Interviewer: The target is tartrate dehydratase subunit alpha from Paenibacillaceae: MDDLLNRLPRDKHDFERVNDLKKLDKEELILLIPNLLMWLQDINWPIAIEISKLLLTIPEEVIPYVKDVLQGDDDIWKEWYLRYFVMHLPIELRQQLQEQIQRIAYKPTKGEKIEEVHITARELLGN

The starting minibinder is: MSANSTLYLRNEDGELVPASEAMLAAIYELSQAPAGRSRTVEIDGKRYKMRRFDDDGGDPAVIIDPFSDPFGIQYVSVRDGRFHLLERYR

Predicted complex (target, then binder):
């Protein structure tokens, strides 16, 4: 485990380590999901897009973490996870998040309205 | 806004094309807002999420994030009234 943690990006520009993470097998990558998801908290970080692509190679294992975020209180994280992970999911996997997406789209909180998360959720639903 | 300032942005084919006047105005307007400000805008029939941030040098910058191509994110800094595409983010 400590060897895997030492492979994580050192800063927001560490494309070398992100490229090295592509060499991990699925079981190793799954162990890193919580750490990798931290890099999606703000998409202005240059490596965030490459990390989202990496997580999309193991989408079923990432979905429970995304569900927790969509049910939580950090509306900026909701926006980034909807746009950079959920929008790229196969439809059958996206359906596992349907309840959360519909709630945000049609019953958004005040914070979700401020961050315009409900607009992104409606886009996902085809509205 | 400088009349001679031209910004080139990558299209979905990866080619650099001039940004429209509407796009330049949207970027400039958001660059004047506090960091963290987000807006959903429609420019020439396409929808974007834009977000103001500070680049590594402390200059105002804007994320341009098309709904039609979510991995087509581009980053533009605004310094001294000039627009600069931040290529290392690609």
């Amino acid at each position: 485990m400590d060897d895997l943690l030492n492979r994580l990006p050192r800063d927001k520009h560490d494309f070398e380590r992100v490229n090295d993470l592509k060499k991990l097998d699925k079981e190793e990558l799954i162990l890193l999901i919580p750490n990798l998801l931290m890099w999606l908290q703000d998409i202005n970080w240059p490596i965030a897009i490459e990390i989202s692509k990496l997580l999309l190679t193991i989408p079923e294992e990432v979905i429970p973490y995304v569900k927790d975020v969509l049910q939580g209180d950090d509306d900026i994280w909701k926006e980034w996870y909807l746009r950079y992970f959920v929008m790229h999911l196969p439809i059958e996997l996206r359906q596992q998040l349907q309840e959360q997406i519909q709630r945000i789209a049609y019953k958004p909180t005040k914070g979700e309205k401020i961050e315009e998360v409900h607009i992104t959720a409606r886009e996902l639903l085809g509205n | 806004m400088s009349a001679n300032s031209t910004l080139y942005l990558r299209n979905e084919d990866g080619e650099l094309v001039p940004a429209s006047e509407a796009m330049l105005a949207a970027i400039y307007e958001l660059s004047q807002a506090p960091a963290g400000r987000s807006r959903t805008v429609e420019i020439d029939g396409k929808r974007y999420k834009m977000r103001r941030f500070d680049d590594d040098g402390g200059d105002p910058a804007v994320i341009i994030d098309p709904f039609s191509d979510p991995f087509g994110i581009q980053y533009v800094s605004v310094r001294d009234g000039r627009f600069h595409l931040l290529e290392r983010y690609r």

Designer: All structures and outcomes here are computed predictions, and real binding may differ.

Interviewer: What would you expect from K49F+R51A in the binder?

Designer: Weaker binding, likely, so the starting design remains the template. Both mutations remove positive charges from strand 4, but neither design is placed reliably on the target, so contacts can't explain the difference.

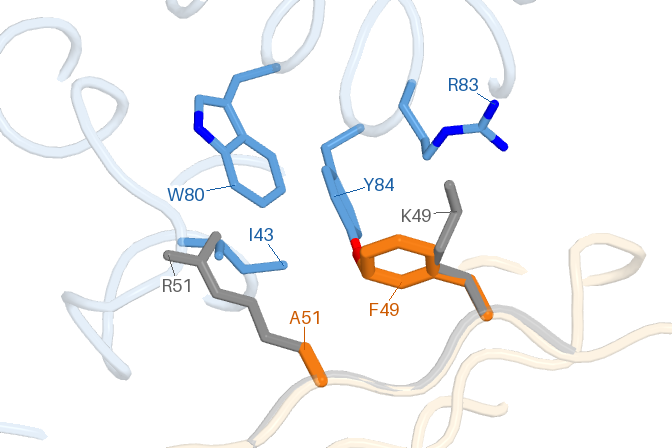
K49F+R51A near target Trp80, Arg83 and Tyr84, with the old binder laid onto the new pose, old side chains gray, new ones orange and target residues blue. These views use one predicted model apiece and draw its polar contacts as dashes; the text follows the consensus of the predictions, so the two can differ.

Interviewer: Could I63L+D65S+F71Y cost the binder some grip?

Designer: No, the predicted grip tightens, and this becomes the template. A defined pose emerges. On strand 5, Leu63 rests against target Ile43 and Asn44, while Ser65 hydrogen-bonds to target Arg83 and Tyr84. The binder's loop residue Tyr71 lies against target Ile49, Lys53, Tyr84 and His88, hydrogen-bonding to Ser52 and the Tyr84 backbone. Tyrosine plausibly suits that partly polar patch, though the mutations share the credit.

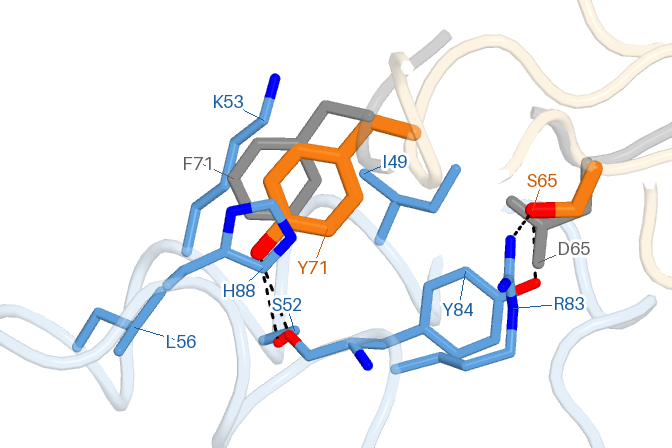
F71Y and D65S with target Ser52, Arg83, Tyr84 and His88.

Interviewer: Does S65D+P66A raise, lower or preserve binding?

Designer: It lowers predicted binding and leaves the pose uncertain, so the template stays. Binder Ser65 was bonding to target Arg83 and Tyr84, and Pro66's backbone to Arg83. Aspartate might seem a natural partner for arginine, but a small hydroxyl beside a rigid proline may fit better.

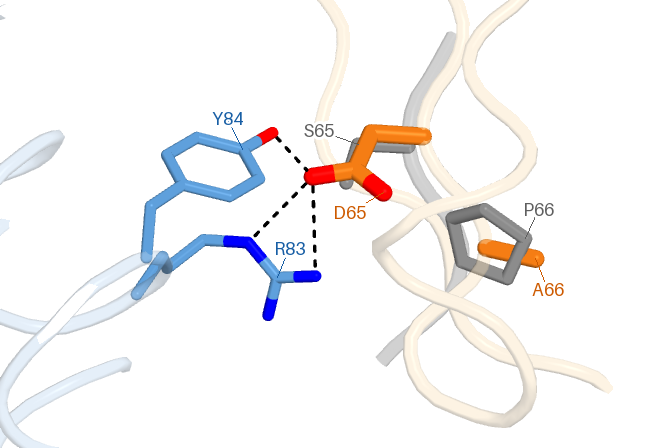
S65D+P66A with target Arg83 and Tyr84.

Interviewer: What should we expect from K49N+P66W?

Designer: Much weaker binding, probably, and neither is kept. Binder Lys49 formed a salt bridge with target Glu79 and reached the backbone of Glu115 and Glu116. Asparagine is shorter and uncharged, while tryptophan adds bulk where binder Pro66 met target Arg83. Either could explain why no reliable pose remains.

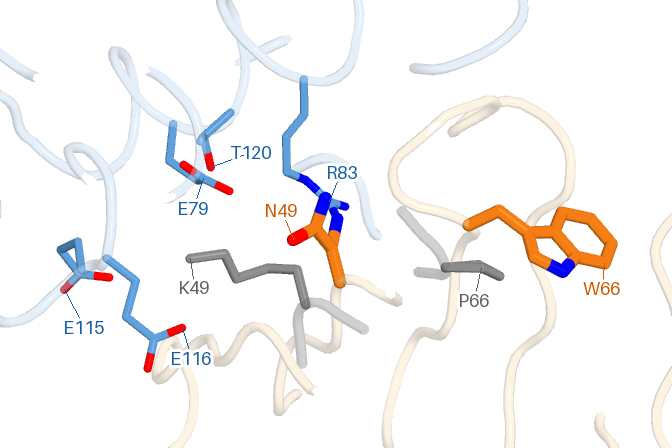
K49N+P66W with target Glu79, Arg83, Glu115 and Glu116.

Interviewer: Could R47M+I73F loosen the hold?

Designer: Yes, sharply in the prediction, which no longer settles on a pose. We keep the template. Methionine cannot replace the salt bridge from binder Arg47 to target Glu123, and phenylalanine may crowd the spot where binder Ile73 touched target Ile49 and Tyr84.

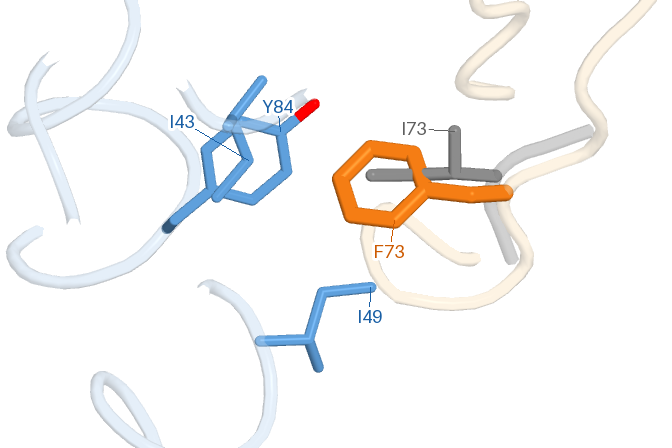
I73F with target Ile43, Ile49 and Tyr84.

Interviewer: Which way does G36A+R51Y move binding?

Designer: Up, by prediction, and both are carried forward. Binder Arg51 had a salt bridge to target Asp42, a hydrogen bond to Asn44 and contact with Trp80. Tyr51 gives up the polar links and settles against target Ile76 and Trp80, nonpolar surfaces that should suit a ring. Binder Ala36 only grazes the target, like the glycine before it. Elsewhere, binder Ser38 gains a bond to the target's Glu115 backbone, while binder Tyr71 loses its bond to Ser52.

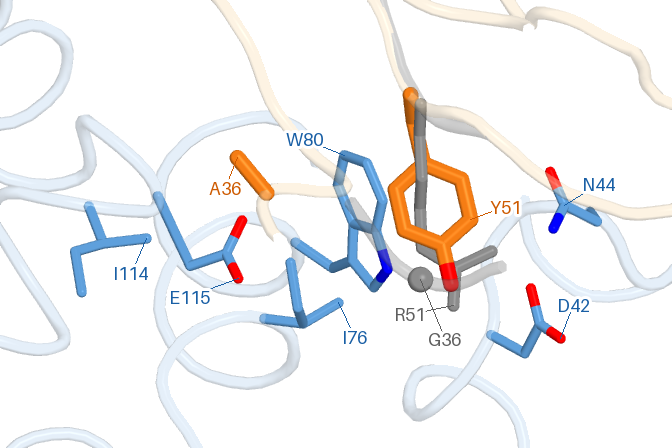
R51Y+G36A with target Asp42, Ile76, Trp80 and Glu115.

Interviewer: What would you expect with L63Q+R88Q?

Designer: Roughly unchanged binding, so the template stands. Binder position 63 trades packing against target Ile43 and Asn44 for a hydrogen bond to Asn44, and position 88 loses only glancing contacts. Binder Pro70 gains a backbone bond to target Tyr84 as other nearby contacts fade, so gains and losses may cancel.

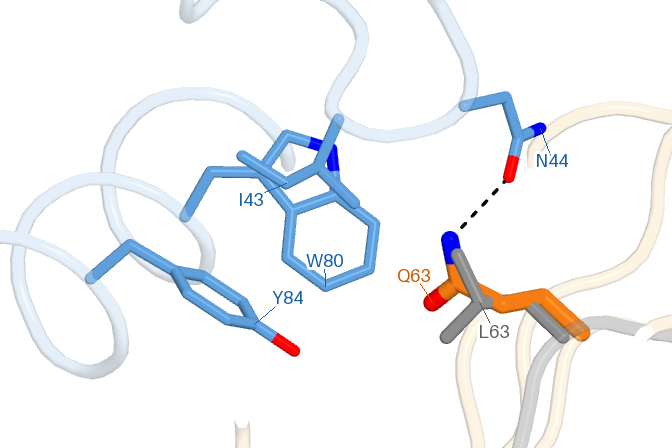
L63Q with target Ile43 and Asn44.

Interviewer: Might F67R+G72D cost some grip?

Designer: No, the modelled grip tightens greatly, giving a new template. The binder's loop residue Phe67 lay against target Arg83 and Glu123. Arg67 forms a salt bridge with Glu123 and touches Met87, so charge pairing is a plausible cause. Binder Arg39 also gains a salt bridge to target Glu116, and binder Tyr51 a hydrogen bond to Glu79. Position 72 makes no lasting contact either way, but could influence the loop's shape.

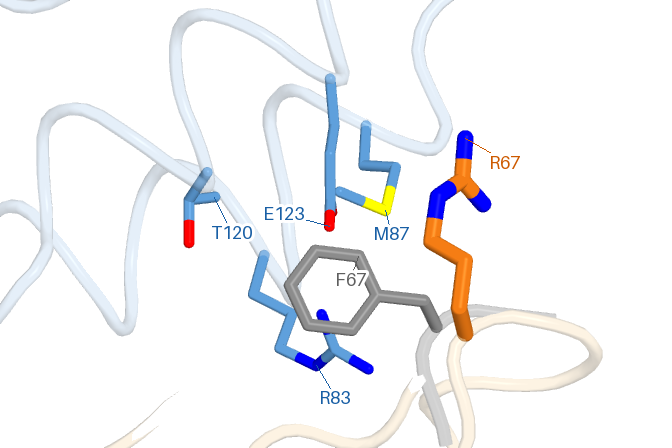
F67R with target Arg83, Met87 and Glu123.

Interviewer: Does F53Q+R82V raise, lower or preserve binding?

Designer: It lowers it in the prediction, and is set aside. The binder's loop residue Phe53 covered target Asn44 and Trp80, whereas Gln53 keeps only Asn44. Binder Arg37 and Lys49 also lose bonds to target Glu115 and Glu116, respectively. Position 82 has no regular target contact before or after, though an indirect effect is possible.

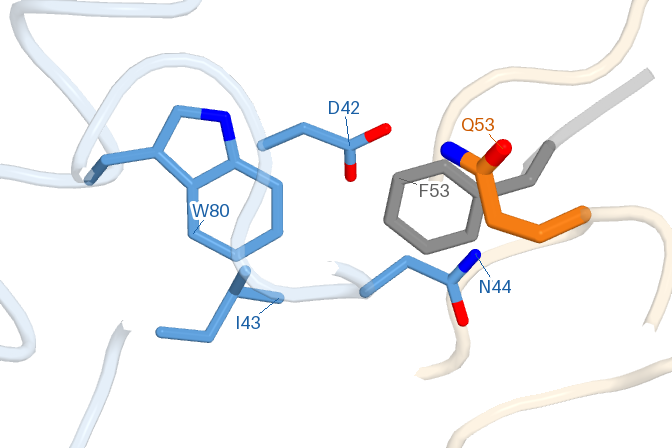
F53Q with target Asn44 and Trp80.

Interviewer: And what do you expect from P18E+R47I+F53Q?

Designer: Stronger binding, probably, and this becomes the template. Here binder Gln53 hydrogen-bonds to target Asp42 and keeps contact with Trp80, so its effect seems to depend on its company. Binder Ile47 gives up arginine's salt bridge to target Glu123, but binder Lys49 switches from Glu79 to take it over. Binder Arg39 adds a bond to the target's Ile114 backbone, while position 18 stays off the interface. No single mutation can be credited.

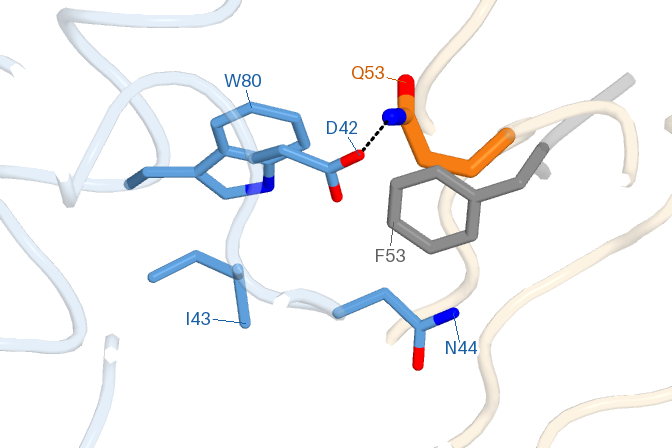
F53Q with target Asp42, Asn44 and Trp80.

Interviewer: Could S38Y+P70W+I73W weaken the grip?

Designer: Yes, the predicted grip loosens severely, with no dependable pose, so the template stays. Binder Ser38 hydrogen-bonded to target Glu115, Pro70 nestled against target Arg83, Tyr84 and Met87, and Ile73 touched target Ile49. Large rings may not fit these close quarters.

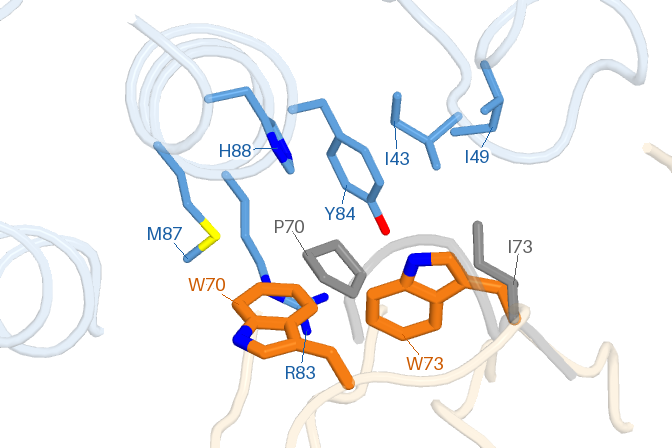
P70W and I73W, laid onto the earlier design's pose, with target Ile49, Arg83, Tyr84 and Met87.

Interviewer: How does R37Q+R39D+R67M affect binding?

Designer: It lowers predicted binding greatly and is dropped. Binder Arg37 touched target Ile76 and Glu115, while Arg39 and Arg67 paired with target Glu116 and Glu123. Removing those positive charges and putting aspartate near Glu116 probably spoils the match to this acidic surface, and the pose becomes unreliable.

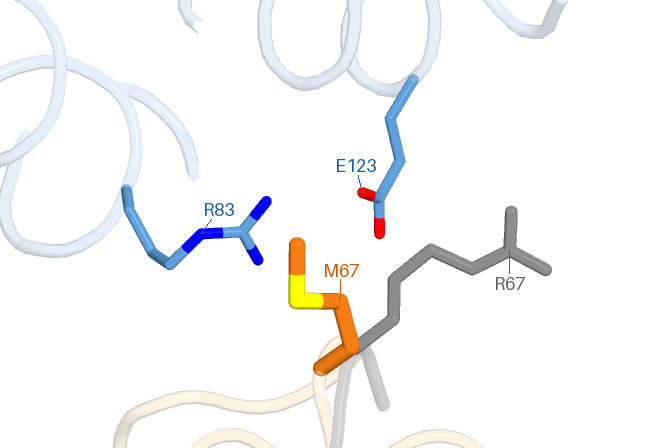
R67M with target Arg83 and Glu123.

Interviewer: What would R39S+R90E do?

Designer: Weaken binding, most likely, so the template holds. On strand 3, binder Ser39 only brushes target Glu116, losing arginine's salt bridge there and its bond to the Ile114 backbone. Binder position 90 is marginal with either residue, which makes Arg39's loss the likelier cause.

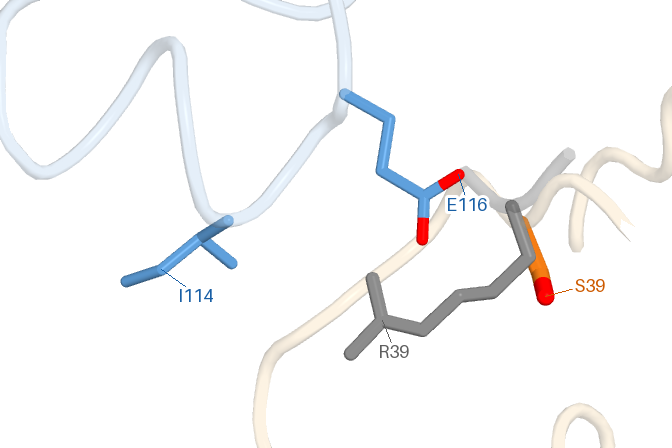
R39S with target Ile114 and Glu116.

Interviewer: Could R67K+Y71L cost any grip?

Designer: Yes, a great deal by prediction, and neither is kept. Lysine retains the charge that binder Arg67 offered target Glu123, but with less reach. Leucine lacks the broad ring that binder Tyr71 laid against target Ile49, Lys53, Tyr84 and His88. With the mutant's placement uncertain, I can't separate the effects.

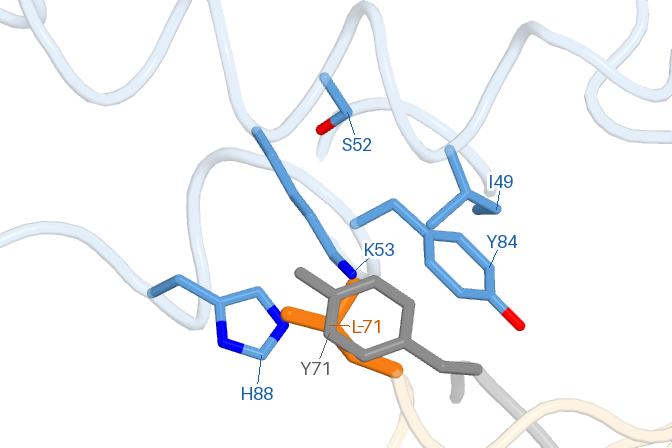
Y71L with target Ile49, Lys53, Tyr84 and His88.

Interviewer: Does R39E+Y75Q+Y89R raise, lower or preserve binding?

Designer: It lowers computed binding sharply, without a trustworthy pose, so the template stays. Glutamate at binder position 39 would face target Glu116 and probably repel it. The other mutations remove rings that rested on the target, Tyr75 against Asn44 and Tyr89 against Pro46, so lost packing may contribute.

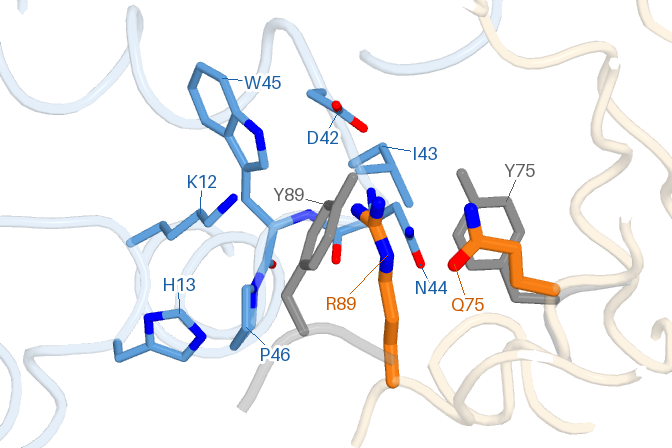
Y89R and Y75Q, laid onto the earlier design's pose, with target Asn44 and Pro46.

Interviewer: What would you expect from K49R+Y71F?

Designer: Much weaker binding, likely, and the template is unchanged. Binder Lys49 bonded to target Thr120 and Glu123. Arg49 pairs with Glu79 and Glu116 instead, and brings its charge close to the target's positive Arg83. Binder Arg39 also loses its bond to target Ile114. Binder Phe71 keeps tyrosine's packing partners, so I suspect position 49 more.

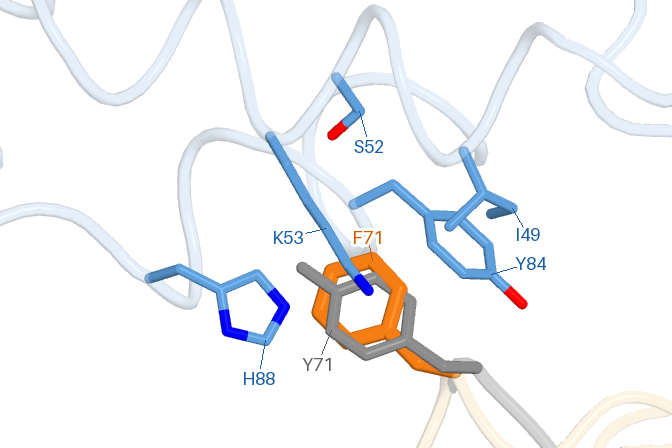
Y71F with target Ile49, Lys53, Tyr84 and His88.

Interviewer: Might R37K+K49M loosen the hold?

Designer: Yes, the predicted hold is far looser and the pose unclear, so both are discarded. Methionine resembles binder Lys49 in length but lacks the charged tip that engaged target Thr120 and Glu123. Lysine could in principle keep binder Arg37's backbone bond to target Glu115, though its contact with Ile76 might change.

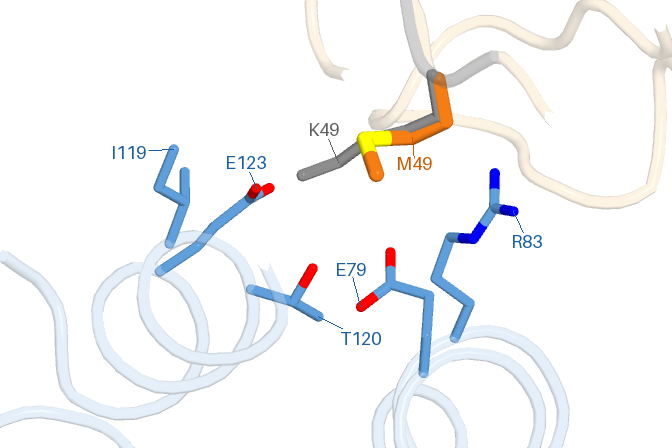
K49M with target Arg83, Thr120 and Glu123.

Interviewer: Which way does K49E+I73T shift binding?

Designer: Far down in the prediction, with no settled pose, so we keep the template. Binder Glu49 would put a negative charge between target Glu79 and Glu123, plausibly outweighing any attraction to Arg83. Binder Thr73 also offers target Ile49 less nonpolar surface than isoleucine does.

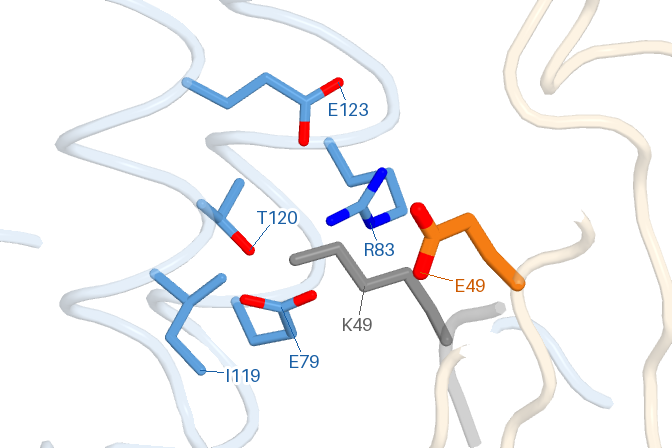
K49E with target Glu79, Arg83 and Glu123.

Interviewer: What do you expect from Q53F+R67F+Y71F?

Designer: Weaker binding, probably, so it isn't adopted. All the binder's new phenylalanines find contacts: Phe53 with target Asn44 and Trp80, Phe67 with Glu123, and Phe71 with tyrosine's former partners. But the hydrogen bond to target Asp42 goes, as do the salt bridges from binder positions 67 and 49 to Glu123. Packing apparently can't replace those polar links.

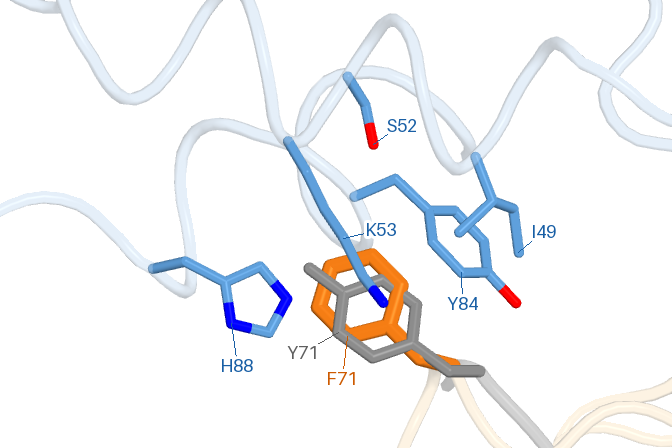
Y71F with target Ile49, Lys53, Tyr84 and His88.

Interviewer: Which design comes out best overall?

Designer: The template carrying P18E+G36A+R47I+R51Y+F53Q+I63L+D65S+F67R+F71Y+G72D, which has a confidently modelled interface and is predicted to bind far better than the start: MSANSTLYLRNEDGELVEASEAMLAAIYELSQAPAARSRTVEIDGKIYKMYRQDDDGGDPAVLISPRSDPYDIQYVSVRDGRFHLLERYR

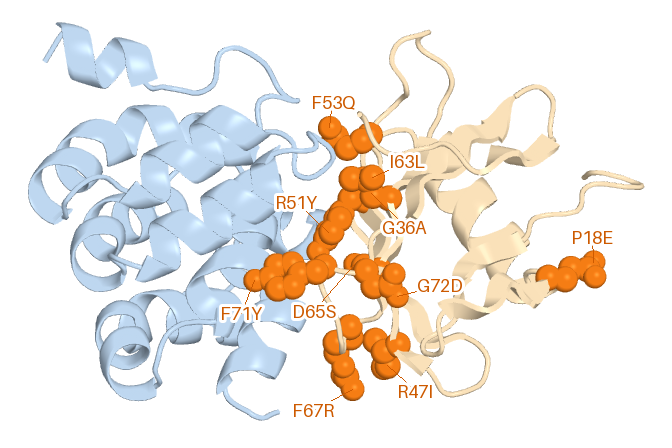
The final complex, with the target pale blue, the binder pale orange and side chains that differ from the start as orange spheres.

Interviewer: What does this target want from a binder?

Designer: The predictions favor positive side chains facing its glutamates: binder Arg39 at target Glu116, and binder Lys49 and Arg67 at Glu123. Alongside them, binder residues 37, 38 and 40 make backbone hydrogen bonds to target Glu115 and Glu116.

They also favor well-placed rings, with binder Tyr51 against target Trp80 and Glu79, and binder Tyr71 across target Ile49, Lys53, Tyr84 and His88. Compact residues suit the surface around target Arg83, Tyr84 and Ile49, where binder Ser65, Pro66, Pro70 and Ile73 sit. Binder Gln53 can link target Asp42 and Trp80, depending on context, while binder Leu63, Tyr75 and Tyr89 cover target Asn44 and Pro46.

The predictions argue against neutral or acidic residues at binder positions 39 and 49, replacing Arg67, and bulky rings at 38, 66, 70 and 73. Even arginine for Lys49 looks risky. Since every mutant combines mutations, each of these preferences remains an inference.